Our target is a chitinase from Alphaproteobacteria, an enzyme that breaks down chitin. The site we are looking at is made mostly of loops and offers a mixture of exposed backbone, aromatic rings and charged side chains.

The structures and binding outcomes here are computational predictions, not measurements, so experiments might tell a different story.

The target sequence, which may be one domain of the protein, is: MTTAKFYDVLRSSALFPRGLTPGQVKGMEALLDAAASLAVDETAYVLATAYHETAATMQPIAEYGKGRGHKYGVPGRNGGQVPYGRGFVQTTWDVNYERTDRELGLGGRLIANYDLLLTDYELAAKAAVLGMIEGWYTTKKLADYFAGGKCDYVGARRIINGTDKAQKIAGHAAFFAKALAGAST

We start from this 90-residue minibinder: MKTLEKVVKRPKYKGLFKTEESKKLLKKAQKLLDELYEKFSKKDPFDYDAYDEALKEFMSQMAYDFEKEGITLAQLDSIVQDYFEEALKQ

A model of the two together, with the target as the first chain:
Amino acid sequence: MTTAKFYDVLRSSALFPRGLTPGQVKGMEALLDAAASLAVDETAYVLATAYHETAATMQPIAEYGKGRGHKYGVPGRNGGQVPYGRGFVQTTWDVNYERTDRELGLGGRLIANYDLLLTDYELAAKAAVLGMIEGWYTTKKLADYFAGGKCDYVGARRIINGTDKAQKIAGHAAFFAKALAGAST
Amino acid sequence: MKTLEKVVKRPKYKGLFKTEESKKLLKKAQKLLDELYEKFSKKDPFDYDAYDEALKEFMSQMAYDFEKEGITLAQLDSIVQDYFEEALKQ
């Protein structure tokens, strides 16, 4: 559960210099709900990752161009759908959509309609959070960087990608952590 | 006709740009998107990843103003997707 204090801190922040839109709040509520079992620093990193991957919109967005120019940008094996990036962490490739469907117990709903990662905020957020917990993207997991008193925001970039933008995202995470801590009694 | 004007005239966007303020916003968005597309269209091969990042930045810059005018982030995202597809046809 996230309080009005958390959003008040964010509204005055450099992260959201124009304030917060209803859509940004909706996206963050979905991510916070999906991350309810995570520690503050892990939750902060999930939010910072979504912040970076969605260009601060905090919306589960699609890759522009719909995969054009990439090997995955052609009709795939699930009903001819094209497995381009969708969602808070840009789920890409048939295999990743299939894994998401299976791991979330969706019974084929996602492989029948990849666009659920754009329209179902709860599903999109659960996919992003579980993927980071379980290491779906690179085998690196939240626990690799945040368990046992460790808090390695810079290294945690490897959960989603290599090391590009690691310091920038780490800075975002530190700020989200401050806002989350400030919201706690 | 400008690319974004073609896009927003599609039936699925009916009613979104009724006010003078929203029409001013549409013109601003059209200028920014056309400038971005022109910049990236000069490269061969087209750098889709860099363009995707630029469009995400456009979304970040414009999101608040569009929602203030009653155009949700989901609707704006759909418009930008359609813009890119329309621009590629030229």
């Amino acid at each position: 559960m996230t309080t009005a204090k958390f959003y008040d801190v964010l509204r005055s922040s450099a992260l959201f210099p124009r304030g917060l839109t209803p859509g940004q709040v909706k996206g963050m509520e979905a991510l916070l709900d999906a991350a309810a079992s995570l520690a503050v620093d892990e939750t902060a990193y999930v939010l910072a990752t979504a912040y970076h991957e969605t260009a601060a919109t905090m919306q589960p967005i699609a890759e522009y161009g719909k995969g054009r120019g990439h090997k995955y940008g052609v009709p795939g094996r699930n009903g001819g759908q094209v497995p381009y990036g969708r969602g808070f962490v840009q789920t890409t490739w048939d295999v990743n959509y299939e894994r998401t469907d299976r791991e979330l117990g969706l019974g084929g709903r996602l492989i029948a309609n990849y666009d659920l990662l754009l329209t179902d905020y709860e599903l999109a957020a659960k996919a992003a959070v579980l993927g980071m917990i379980e290491g779906w993207y690179t085998t690196k997991k939240l626990a690799d960087y945040f368990a046992g008193g460790k808090c390695d925001y810079v290294g945690a970039r490897r959960i989603i990608n290599g090391t590009d933008k690691a310091q920038k995202i780490a800075g975002h995470a530190a700020f989200f952590a401050k806002a989350l801590a400030g919201a706690s009694t | 006709m400008k690319t974004l004007e073609k896009v927003v005239k599609r039936p699925k966007y009916k009613g979104l740009f009724k006010t003078e303020e929203s029409k001013k916003l549409l013109k601003k968005a059209q200028k920014l998107l056309d400038e971005l597309y022109e910049k990236f269209s000069k490269k061969d091969p087209f750098d889709y990843d860099a363009y995707d990042e630029a469009l995400k930045e456009f979304m970040s810059q414009m999101a608040y103003d569009f929602e203030k005018e009653g155009i949700t982030l989901a609707q704006l995202d759909s418009i930008v997707q359609d813009y890119f597809e329309e621009a590629l046809k030229q």

The binder meets the target with its third and fourth helices. Its Asp52, Leu55, Asp77, Val80, Gln81 and Phe84 gather around target Tyr64, while its Tyr48, Glu85 and Leu88 meet target Arg68. On another stretch of the target, Arg18 and Thr21 are met by the binder's own Tyr64, Asp65 and Glu67. Each design is compared with the best so far, which we call the parent sequence.

We begin with Gln81Ala, which ranks about the same as the start. In helix 4, the glutamine hydrogen-bonds to the backbone of target Ala62 and Glu63 and rests against Tyr64 and Lys66. Alanine only grazes the latter pair, though new contacts elsewhere may compensate. We keep the glutamine.

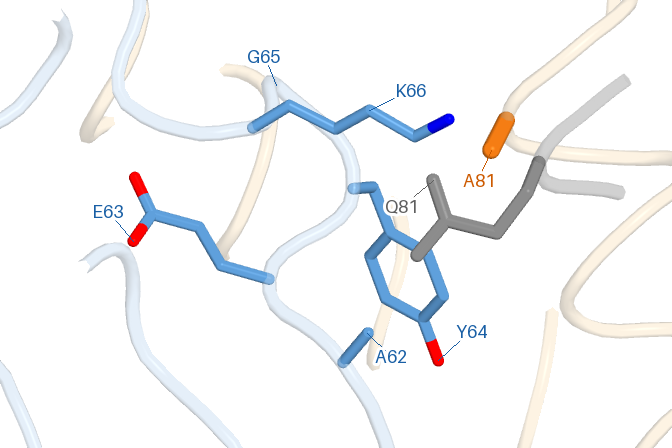
Gln81Ala beside target residues Ala62 to Lys66, with the old side chain gray, the new one orange and the target's residues blue. Only one of the repeated predictions is pictured each time, with dashes for its possible hydrogen bonds; only those that persist from model to model count as bonds in the text.

Next come Tyr48Asp and Gln61Glu in helix 3, and the design ranks far worse. Tyr48 lies against target Arg68 and Gly69, whereas Gln61 has no steady partner. The variant cannot be placed reliably, so the loss of the ring is only a plausible cause.

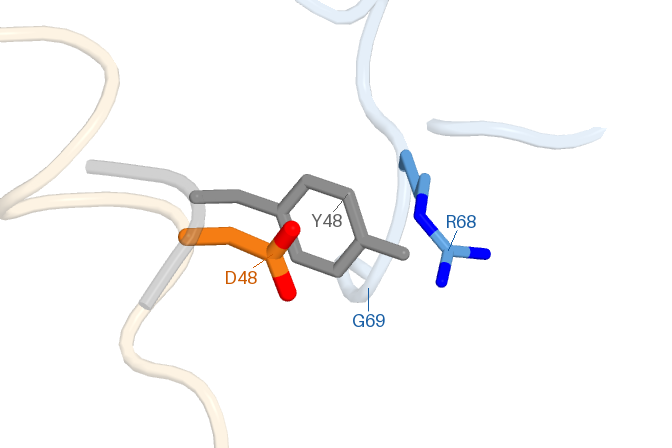
Tyr48Asp with target Arg68 and Gly69.

Lys56Thr with Glu67Ser, also in helix 3, is predicted to bind much more weakly. The original residues touch target Ala55 and Thr21, respectively. Shorter side chains may not reach, but we have no trustworthy structure to check.

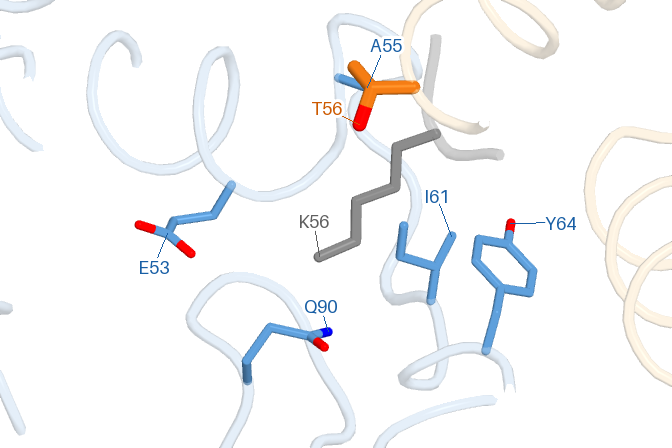
Lys56Thr, laid onto the parent's pose, near target Ala55, Ile61 and Gln90.

Pairing Leu55Tyr with Glu67Ile gives a design far inferior by the score. Leu55 in helix 3 sits against target Tyr64, where a ring could be crowded. With the binding mode uncertain, we cannot separate that from the change facing target Thr21.

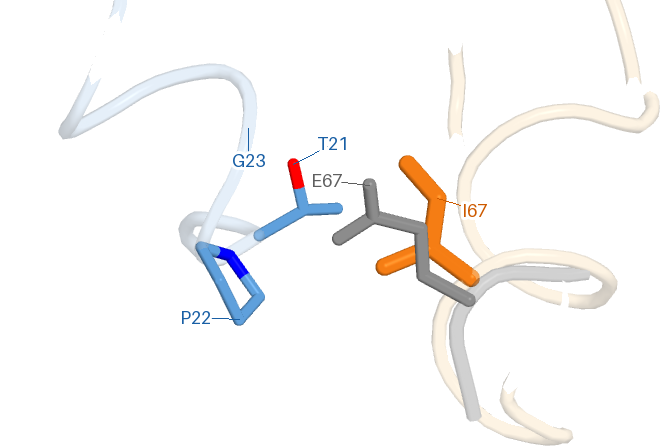
Glu67Ile, laid onto the parent's pose, with target Thr21, Pro22 and Gly23.

Now take Met59Ala, which ranks better and becomes the parent sequence. This helix 3 methionine only brushes target Thr57 and Tyr64, and alanine still brushes the tyrosine. Elsewhere, binder Lys56 gains a hydrogen bond to target Gln90, while binder Glu85 loses its salt bridge to target Arg68. Perhaps trimming a little-used side chain lets the helix settle.

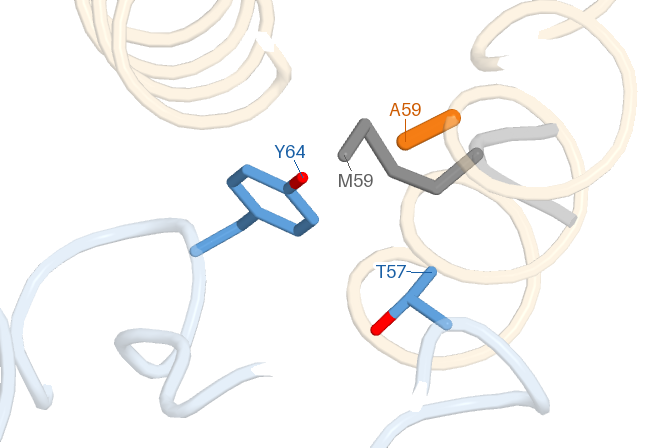
Met59Ala with target Thr57 and Tyr64.

With Asp52Tyr and Glu67Leu, predicted binding is much weaker. In helix 3, Asp52 hydrogen-bonds to the backbone of target Tyr64. Tyrosine instead leans on target Glu63 and Tyr64 and bonds to Gln90, which binder Lys56 lets go. Leucine still meets target Thr21. Either mutation could be responsible.

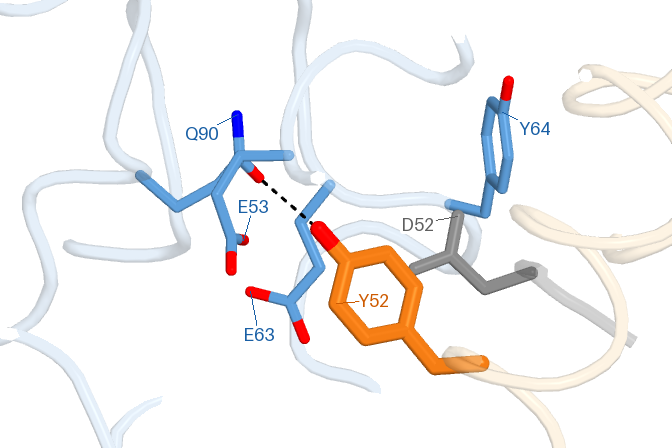
Asp52Tyr among target Glu53, Glu63, Tyr64 and Gln90.

Glu67Ile on its own ranks far worse. Glutamate rests against target Thr21, but isoleucine hardly reaches it, and farther along the helix binder Lys56 trades target Ile61 and Gln90 for a salt bridge with target Glu53. This suggests that the long, acidic side chain helps seat the helix, and that losing it may have hurt the earlier pairs too.

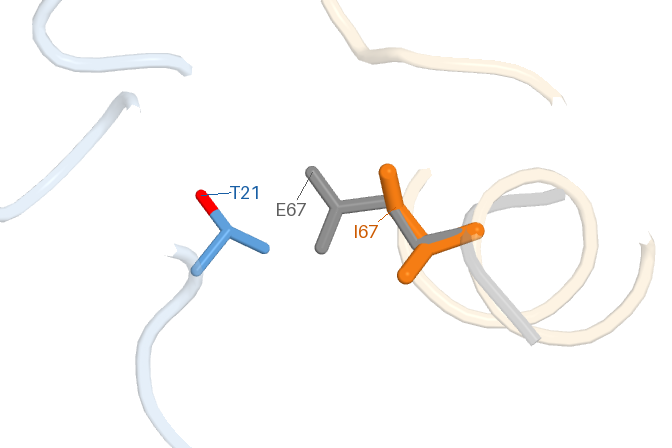
Glu67Ile at target Thr21, with the old binder laid onto the new pose.

Leu55Phe combined with Glu67Gln is far inferior by the score. The parent's residues touch target Tyr64 and Thr21, and no dependable pose emerges for their replacements. Glutamine keeps the shape of glutamate without its charge, so charge may matter, but the larger ring at 55 could equally explain the drop.

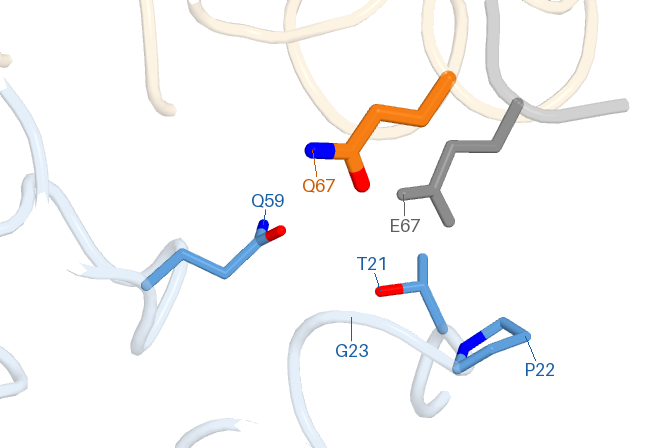
Glu67Gln with target Thr21, Pro22, Gly23 and Gln59.

Asp49Ser leaves the ranking essentially unchanged. From helix 3, either side chain hydrogen-bonds to target His70, so a small polar group seems sufficient. The parent sequence keeps its aspartate.

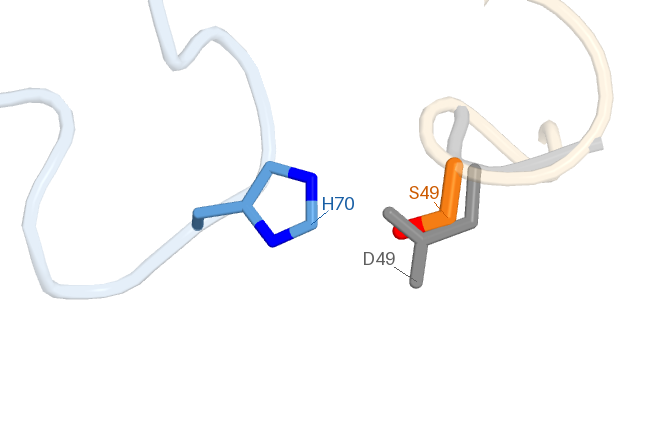
Asp49Ser beside target His70.

When we combine Asp49Leu and Asp65Ser, the design ranks far worse. Leucine's side chain cannot hydrogen-bond to target His70, and serine cannot reproduce the salt bridge from helix 3 to target Arg18. Either loss might matter, although the modelled complex is too uncertain to tell.

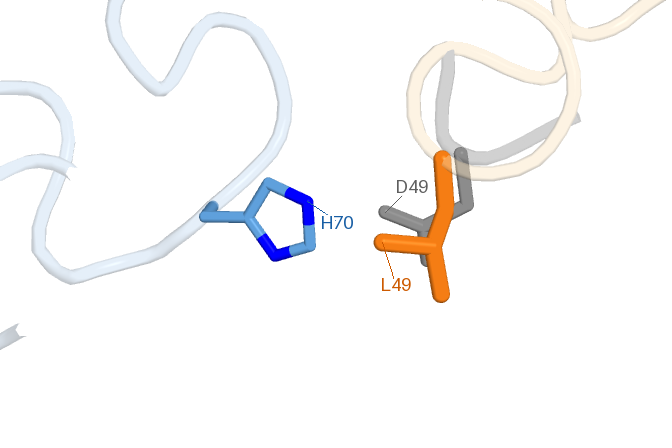
Asp49Leu beside target His70.

A design carrying Tyr48Glu, Leu55Phe and Gln81Arg is predicted to bind far more weakly. It removes the ring on target Arg68, adds bulk at target Tyr64 and replaces a glutamine bonded to the backbone of target Glu63 and Gly65. Its placement is unreliable, and we cannot single out a cause.

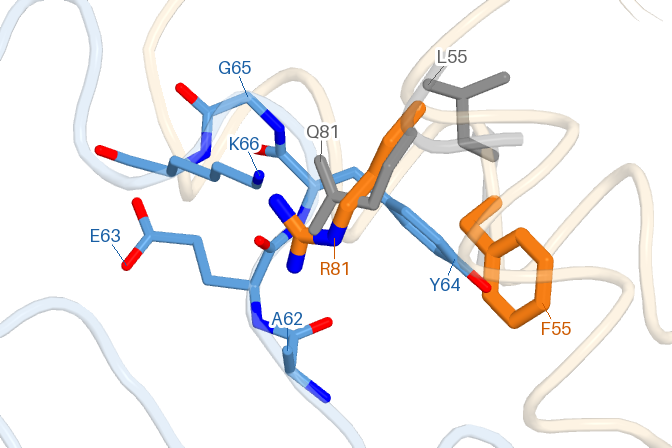
Gln81Arg and Leu55Phe, laid onto the parent's pose, along target residues Ala62 to Lys66.

In helix 4, Asp77Ser with Leu88Phe is superior by the score, and both are carried forward. Aspartate hydrogen-bonds to target Tyr64, whereas serine here touches target Ile61. Phenylalanine takes over leucine's contact with target Arg68, and binder Leu73 picks up target Gly23 and Gln24. A ring can suit arginine's flat charged group, and a neutral residue may be easier to bury at 77, but the credit belongs to the pair.

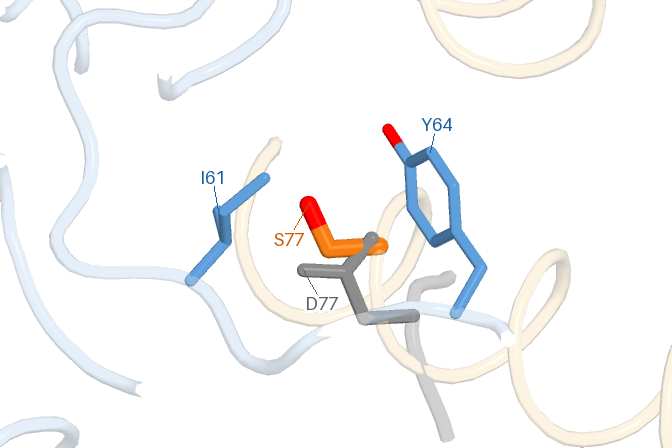
Asp77Ser with target Ile61 and Tyr64.

Glu53Arg, in helix 3, is predicted to bind more tightly and joins the parent sequence. The glutamate makes only glancing contact with target His52 and Lys165. Arginine hydrogen-bonds to the His52 backbone and lies against target Ala55, and binder Asp52 regains a backbone bond to target Tyr64 that the previous design lost. Arginine probably helps by donating a hydrogen bond where glutamate cannot.

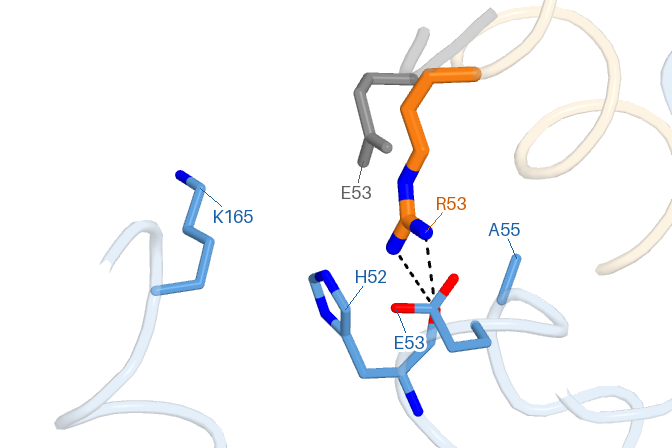
Binder mutation Glu53Arg with target His52, Glu53, Ala55 and Lys165.

Back in helix 4, Phe88Thr ranks far worse. Threonine hydrogen-bonds to target Arg68 through both side chain and backbone, but the ring's packing is gone, and binder Arg53 loses target His52 and Ala55. Apparently a sizeable nonpolar surface is worth more here than added hydrogen bonds.

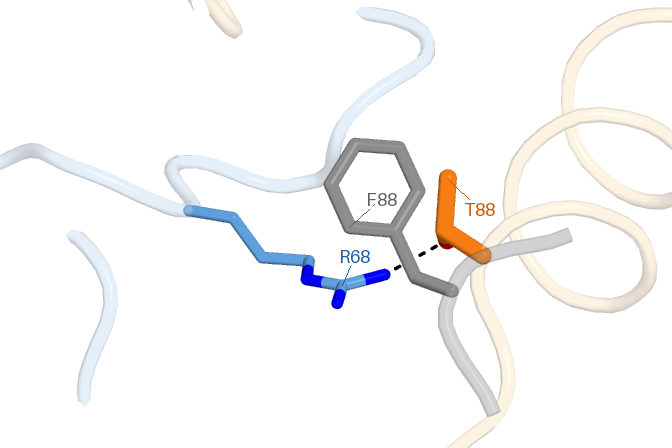
Phe88Thr at target Arg68.

For Asp52Phe, the prediction is much weaker binding. The ring lies on target Tyr64, Gly65 and Arg68 but gives up aspartate's backbone bond. Binder Tyr48 also loses target Gly69, and binder Arg53 loses target His52 and Ala55. Together with the earlier tyrosine, this suggests that a ring at 52 disturbs its neighbours.

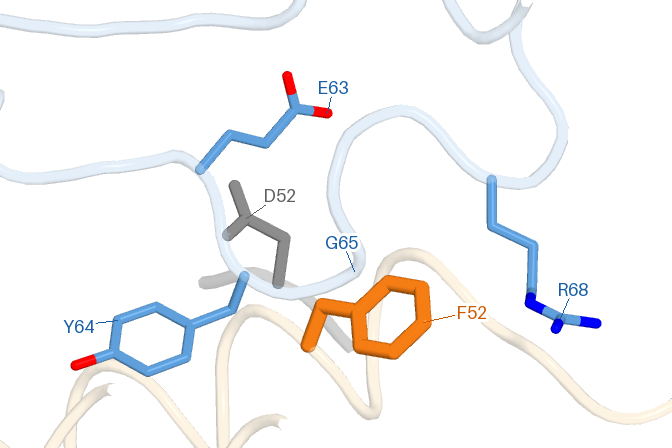
Asp52Phe with target Glu63, Tyr64, Gly65 and Arg68.

Now consider Tyr37Trp, Phe84Tyr and Phe88Met, which together rank better and are all kept. Position 37, in helix 2, has no steady target contact before or after. In helix 4, Tyr84 covers target Tyr64, Gly65 and Arg68 as phenylalanine does, and Met88 maintains the contact with Arg68. The contacts do not explain the gain.

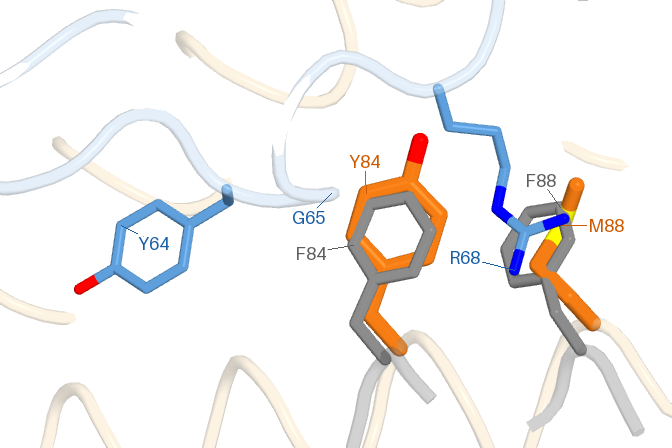
Phe84Tyr and Phe88Met with target Tyr64, Gly65 and Arg68.

That design is our overall best. It carries Tyr37Trp, Glu53Arg, Met59Ala, Asp77Ser, Phe84Tyr and Leu88Met, ranks far better than the start, and has a confidently predicted interface.

Its sequence is: MKTLEKVVKRPKYKGLFKTEESKKLLKKAQKLLDELWEKFSKKDPFDYDAYDRALKEFASQMAYDFEKEGITLAQLSSIVQDYYEEAMKQ

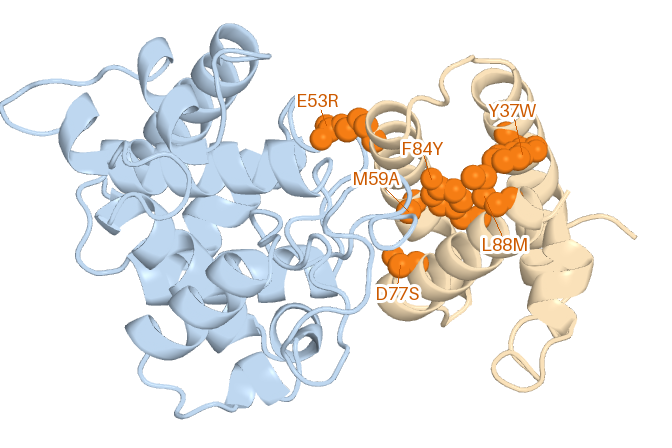
The whole final complex, with the target pale blue, the binder pale orange and side chains that differ from the start as orange spheres.

So what does this target want? The predictions favor a close fit around target Tyr64, supplied by binder Leu55, Lys56, Val80 and an aromatic residue at 84. In the best design, Ser77 hydrogen-bonds to that tyrosine and Asp52 to its backbone. Against target Arg68, the predictions favor keeping Tyr48 and placing a large nonpolar side chain, such as methionine or phenylalanine, at 88.

Along helix 3, they favor arginine at 53 to reach the backbone of target His52, alanine at 59, and glutamate at 67 beside target Thr21. Binder Asp65 retains its salt bridge to target Arg18, though it is never tested alone. Binder positions 49 and 81 are more forgiving, accepting serine and alanine, respectively.

The predictions argue against a ring at 52, threonine at 88 and replacing Glu67, since every design that makes one of these changes ranks far worse. Rings at 55 also look risky, although they only ever appear alongside other mutations.